# Nanobody variants against a DUF4143 domain-containing protein

The target is a DUF4143 domain-containing protein from Parachlamydia acanthamoebae.

Target sequence: MHTFNLSLNFGKLLENQVYLDLRRQKKEIFYYSTSEGYEIDFITKVREGQFEMIQVVWDKSDPLTFEREERALISAEKELGIKGRMIDYETYLKSFQTF

Starting nanobody, numbered sequentially along the chain: QVQLVESGGGLVQAGDSLTLSCAASGRTSSIYQMGWFRQHPGKEREFVASIIVSGGGKYYADSVKGRFTISRDDVKNMVYLQMNSLKPEDTAVYYCAAGVSKDPSFGEEDFDYWGQGTQVTVSS

A model of the two together, with the target as the first chain:
Amino acid sequence: MHTFNLSLNFGKLLENQVYLDLRRQKKEIFYYSTSEGYEIDFITKVREGQFEMIQVVWDKSDPLTFEREERALISAEKELGIKGRMIDYETYLKSFQTF
Amino acid sequence: QVQLVESGGGLVQAGDSLTLSCAASGRTSSIYQMGWFRQHPGKEREFVASIIVSGGGKYYADSVKGRFTISRDDVKNMVYLQMNSLKPEDTAVYYCAAGVSKDPSFGEEDFDYWGQGTQVTVSS
């Protein structure tokens, strides 16, 4: 499927851009897999003793992808007791433009 | 009061797989998570992976994501590190570690008990 493959590629590209931005900010980056097997894209240290989870979704209007990433984040927030946030294409462009 | 004994290290070639094991004994009821650190020559120990004892959530360092898998056998009090697609850069002494803190823990100072270490050498 041409559209499916293109959408998957954009999602992976966005994850990579978020990764590089975190690296440029000199953030430590870790990965979490929940007890149910959901994967969190990134965990970073905000400050000493404070962490946040970041889940990336290319297009939050795509219900299959959004629901999967949201479930992963909710599951991990429940397990770890720390906050998470979703980053999509629009959110990413706004943060990039404020550099 | 907690003893950790690693096993499974050795010499392998790039691209090979290897499984490390860690046996925990003693007063293990206070342990919240167990995991692995590694120390490259001349460097400080760095976090590799850990597993939360209750529930089984898993953390991974960026450098090993997708190649290494941590797992636990609750009955045997064993933790395993499956290392796939090994690279020369994975060459290090690997240490099993255990901690009582419930906070996300990625530094040496966050873990309370340590094994003796097992050497993994990956040749090109």

All structures and binding effects described here are predicted, not measured.

## G57P

Problem: Does predicted binding go down after the G57P substitution in CDR2?

Solution: Yes, it falls sharply. The binder's Gly57 lies lightly against target Tyr32, Ser33, Thr34, Ser35 and Glu79, while the proline variant has no reliable placement. Proline may distort the backbone beside binder Lys58, which hydrogen-bonds to the main chain of target Ser33. The starting design remains the reference, the best design so far.

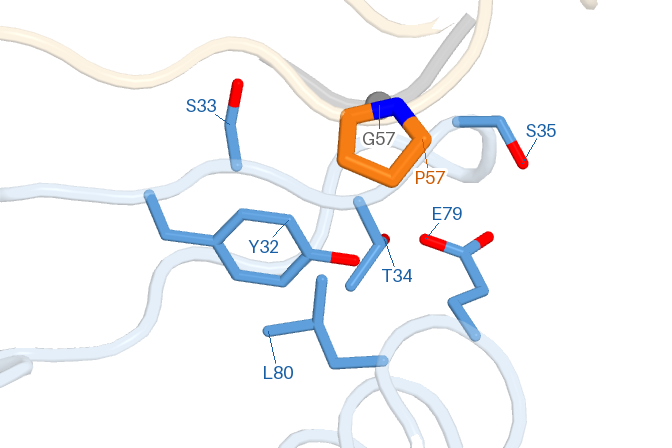
G57P near target Tyr32 to Ser35 and Glu79, with the old residue gray, the new one orange and target residues blue. The close-ups each come from a single predicted structure, whose polar contacts are dashed; the text counts only contacts that most of the models share.

## F106L

Problem: Does F106L in CDR3 undermine what the reference does well?

Solution: Yes, predicted binding weakens. Phe106 rests against target Phe30 and Phe51, whereas leucine keeps only Phe30. The smaller side chain seems unable to span this aromatic patch.

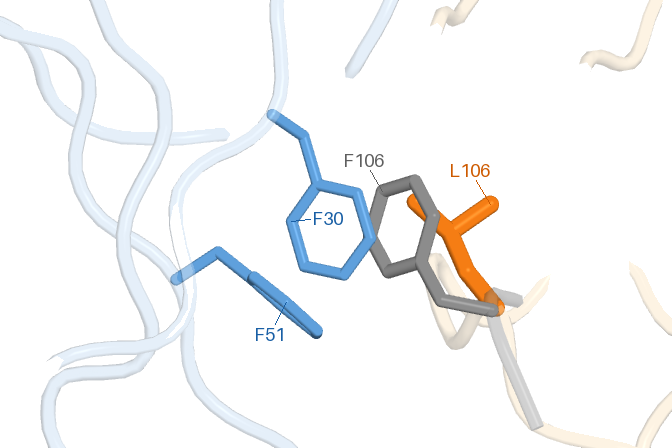
F106L beside target Phe30 and Phe51.

## G56Y

Problem: Is the nanobody expected to bind worse after G56Y in CDR2?

Solution: Yes, much worse. Gly56 only grazes target Ser35, and tyrosine leaves the complex uncertain. So slight a contact does not explain the loss, though the loop may need glycine's flexibility.

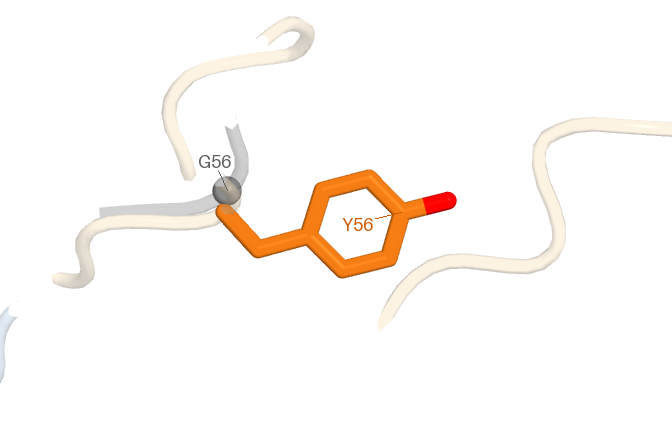
G56Y, with no target residue near enough to be drawn.

## I52V

Problem: Does modelled binding drop after I52V in CDR2?

Solution: Yes, it drops steeply. Ile52 sits against target Tyr32, and with valine no dependable binding arrangement emerges. Valine is just one carbon smaller, which suggests that isoleucine's reach matters.

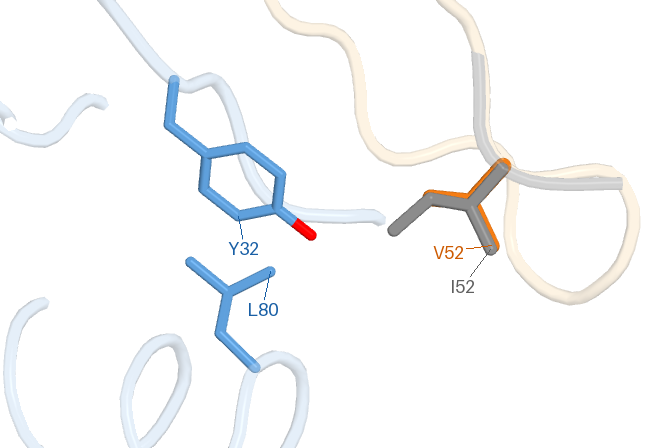
I52V beside target Tyr32 and Leu80.

## Y59E

Problem: Does Y59E in CDR2 undercut the reference's predicted hold on the target?

Solution: Yes, severely. Tyr59 nestles among target Tyr32, Ile43 and Leu80, while the glutamate variant cannot be placed reliably. Trading a ring for a charge is probably costly on this hydrophobic surface.

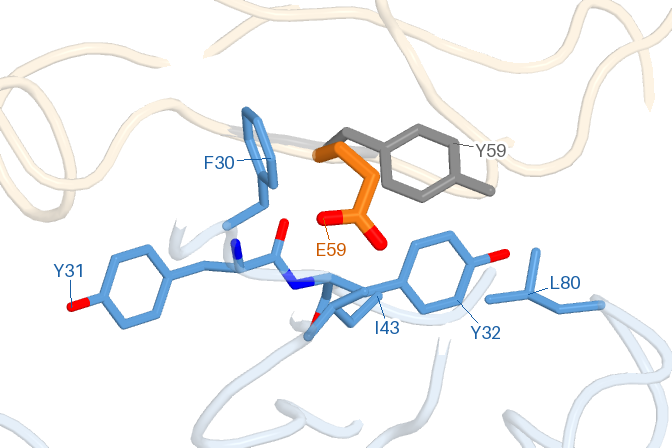
Y59E laid onto the earlier design's pose, near target Tyr32, Ile43 and Leu80.

## G107D

Problem: Is the predicted binding worse with G107D in CDR3?

Solution: No, it is better, and this variant becomes the reference. Gly107 has no lasting contact, whereas aspartate forms a salt bridge with target Lys45. That attraction appears to outweigh the like charge of nearby target Glu28.

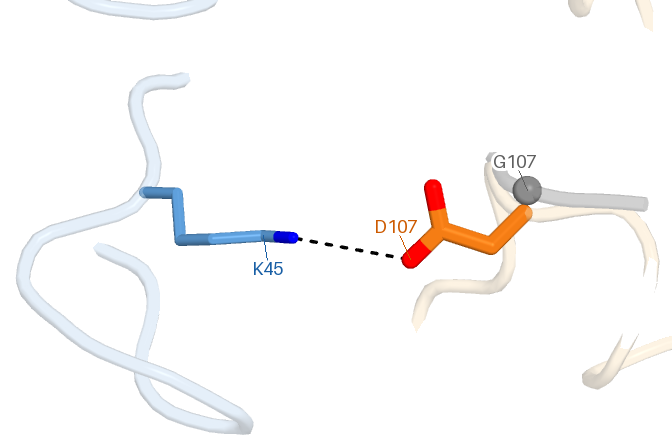
G107D beside target Lys45.

## D107S

Problem: Does computed binding go down after D107S?

Solution: Yes, a long way, so Asp107 stays. Serine loses the bridge to target Lys45 and finds no steady partner. This suggests that the position benefits from negative charge and that polarity alone is insufficient.

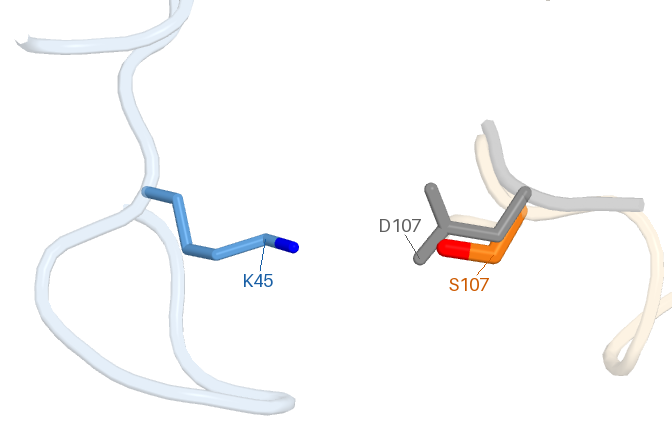
D107S beside target Lys45.

## Y59F

Problem: Does Y59F undermine what the reference already achieves?

Solution: No, it builds on it, improving predicted binding, and is carried forward with G107D. Phenylalanine keeps the contacts with target Tyr32, Ile43 and Leu80, and this greasy patch may prefer a ring without a hydroxyl. Other shifts could contribute: binder Asp62 gains a backbone hydrogen bond with target Ile29, and binder Pro104 exchanges its contact with target Phe51 for Leu80.

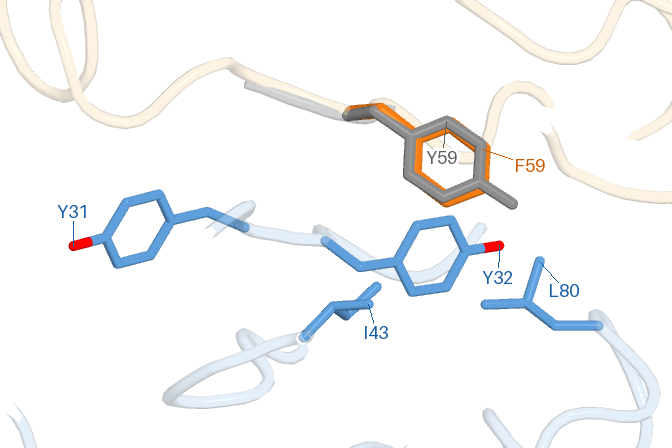
Y59F among target Tyr31, Tyr32, Ile43 and Leu80.

## G57D

Problem: Is the G57D variant expected to bind worse than the reference?

Solution: Yes, it is. Where glycine only brushes the target, aspartate presses against Tyr32, Thr34 and Ser35 and hydrogen-bonds to Tyr32 and the Ser35 backbone. Repulsion from nearby target Glu79, or the loss of glycine's backbone freedom, may outweigh these gains.

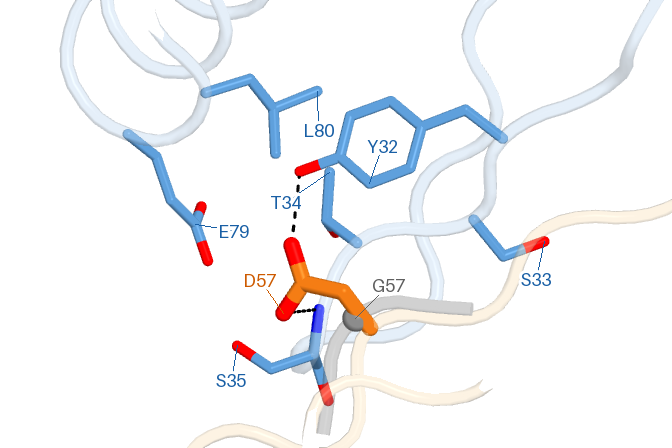
G57D near target Tyr32 to Ser35 and Glu79.

## G57R

Problem: Does predicted binding fall after G57R?

Solution: Yes, it falls heavily. Unlike glycine, arginine lies firmly against target Tyr32, Thr34 and Glu79, with a hydrogen bond to Tyr32 and a salt bridge to Glu79. These attractive contacts do not explain the result, and they argue against charge as the main issue here.

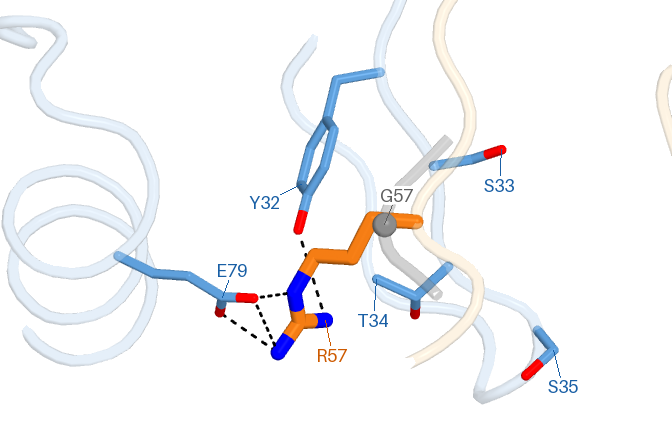
G57R near target Tyr32 to Ser35 and Glu79.

## G57L

Problem: Does G57L erode the reference's modelled binding?

Solution: Yes, badly. Glycine's light touch along target Tyr32 to Ser35 gives way to a complex with no trustworthy arrangement. Hydrophobic bulk appears to be no answer at this position either.

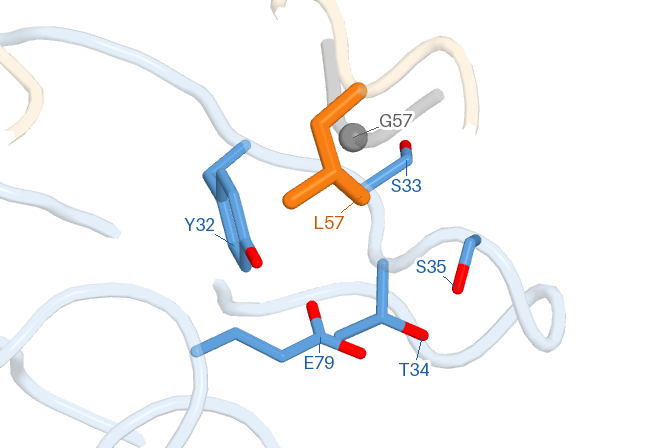
G57L near target Tyr32 to Ser35 and Glu79.

## G57N

Problem: Is the nanobody predicted to be a poorer binder after G57N?

Solution: Yes, far poorer. In place of glycine's faint contacts, asparagine hydrogen-bonds to target Tyr32 and Glu79 and leans on Tyr32 and Ser35. Binder Asp62 also gains a salt bridge with target Arg23. Again the contacts fail to account for the loss, which may lie in loop strain.

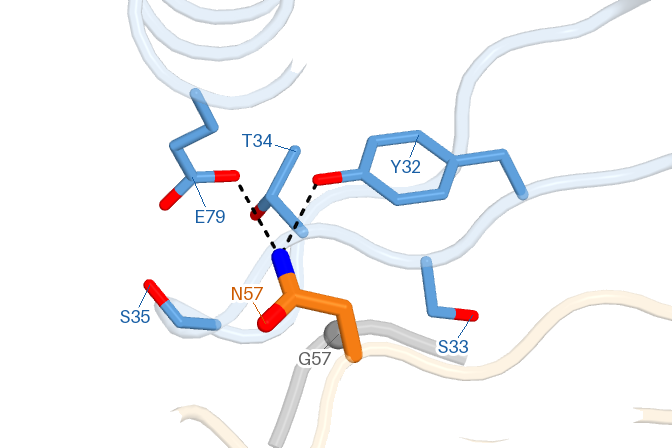
G57N near target Tyr32 to Ser35 and Glu79.

## G57I

Problem: Does expected binding decline after G57I?

Solution: Yes, greatly. Glycine skims target Tyr32 to Ser35, but the isoleucine variant finds no convincing fit. As with the other substitutions here, the likely difficulty is limited room or a backbone shape that suits glycine.

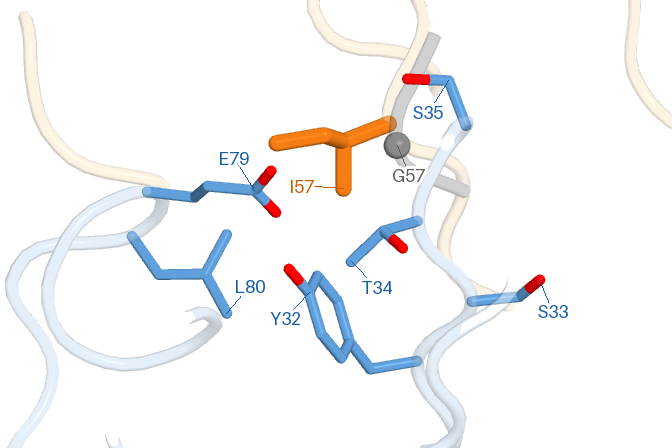
G57I near target Tyr32 to Ser35, Glu79 and Leu80.

## P104I

Problem: Does P104I in CDR3 undermine the reference's strengths?

Solution: No, it adds to them: predicted binding improves, and P104I joins Y59F/G107D in the reference. Pro104 contacts target Leu80 and Ile82, and isoleucine keeps these while also reaching Phe51. It probably fills this hydrophobic surface more completely.

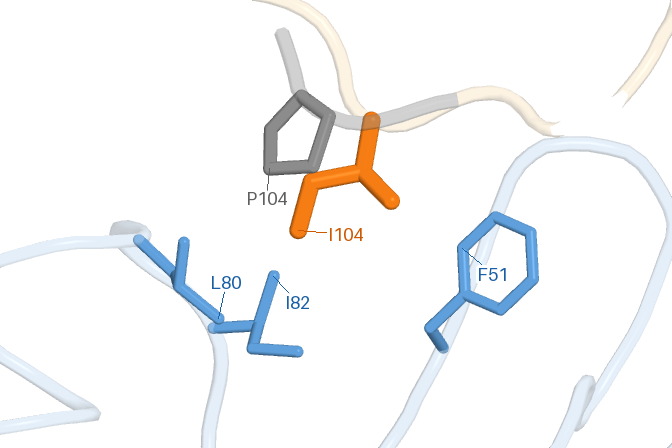
P104I among target Phe51, Leu80 and Ile82.

## F106W

Problem: Is modelled binding worse with F106W than in the reference?

Solution: Yes, it is worse. Tryptophan retains phenylalanine's contacts with target Phe30 and Phe51 and adds Ile43. The extra contact brings no net benefit, perhaps because the larger ring fits awkwardly.

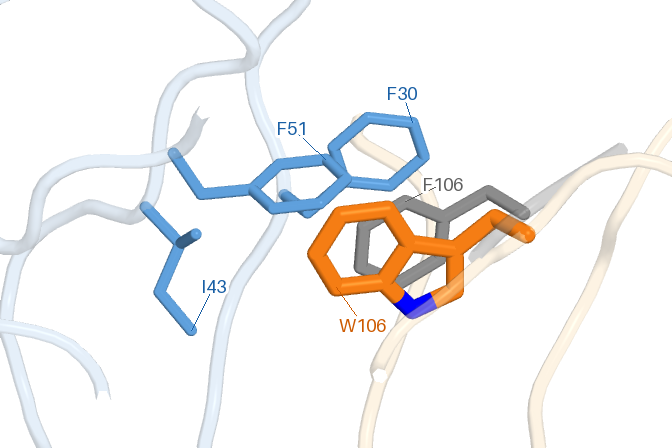
F106W beside target Phe30, Ile43 and Phe51.

## Y32H

Problem: Does predicted binding go down after Y32H in the binder's CDR1?

Solution: No, it stays about level, and the reference is unchanged. The binder's Tyr32 scarcely reaches target Glu79, and histidine makes no persistent contact. This position seems peripheral to the interface.

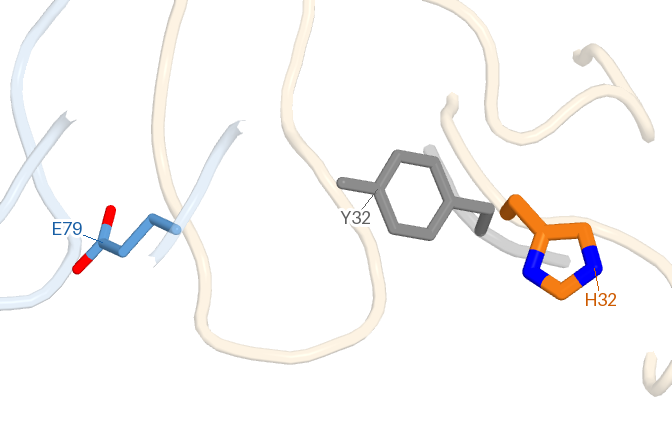
Binder substitution Y32H near target Glu79.

## F106Y

Problem: Does F106Y undercut what the reference does well?

Solution: Yes, predicted binding is much weaker. Tyrosine meets target Phe30 and Phe51 just as phenylalanine does, so the contacts leave the loss unexplained. Burying a hydroxyl in nonpolar surroundings is one possible cost.

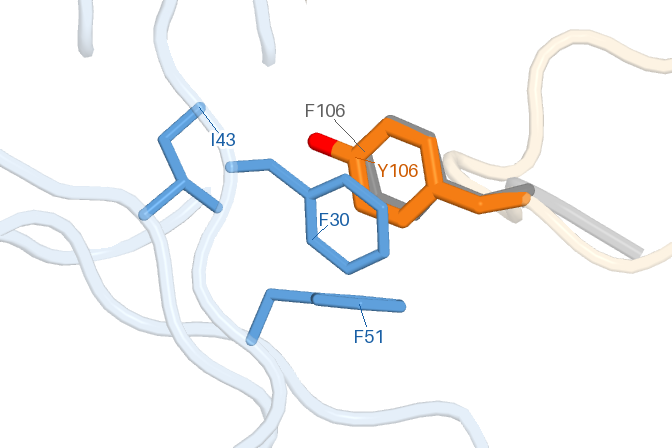
F106Y beside target Phe30, Ile43 and Phe51.

## What this target wants from a binder

The best design overall is Y59F/P104I/G107D, which has a confidently modelled interface and is predicted to bind far better than the start.

Final sequence: QVQLVESGGGLVQAGDSLTLSCAASGRTSSIYQMGWFRQHPGKEREFVASIIVSGGGKFYADSVKGRFTISRDDVKNMVYLQMNSLKPEDTAVYYCAAGVSKDISFDEEDFDYWGQGTQVTVSS

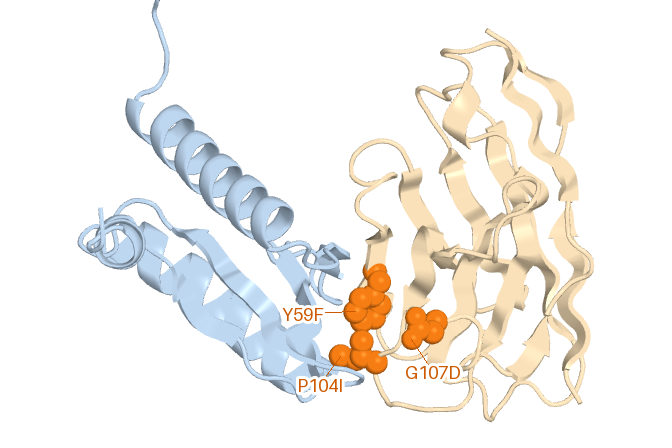
The final complex, with the target pale blue, the binder pale orange and the Y59F/P104I/G107D side chains as orange spheres.

The predictions favor closely fitted hydrophobic side chains. Binder Phe59 covers target Tyr32, Ile43 and Leu80, while binder Ile52 also meets Tyr32. In CDR3, Ile104 reaches target Phe51, Leu80 and Ile82, and Phe106 spans target Phe30 and Phe51. Aspartate is favored at binder position 107, though the reason is uncertain: in the final model it lies near the like-charged target Glu48, without the bridge to Lys45.

Other contacts come from positions that no variant tests. Binder Lys58 and Tyr60 pair backbone to backbone with target Ser33 and Tyr31. In the framework, Phe47 rests on target Phe30, Asp62 hydrogen-bonds to target Tyr19 and Tyr31 and forms a salt bridge with Arg23, and Lys65 pairs with target Glu39.

On the binder, the predictions favor keeping Gly56 and Gly57, and avoiding valine at 52, glutamate at 59, serine at 107, and a smaller, larger or hydroxyl-bearing side chain at 106. Added contacts alone are a poor guide: every replacement tried for Gly57 lowers predicted binding, even those that form new hydrogen bonds.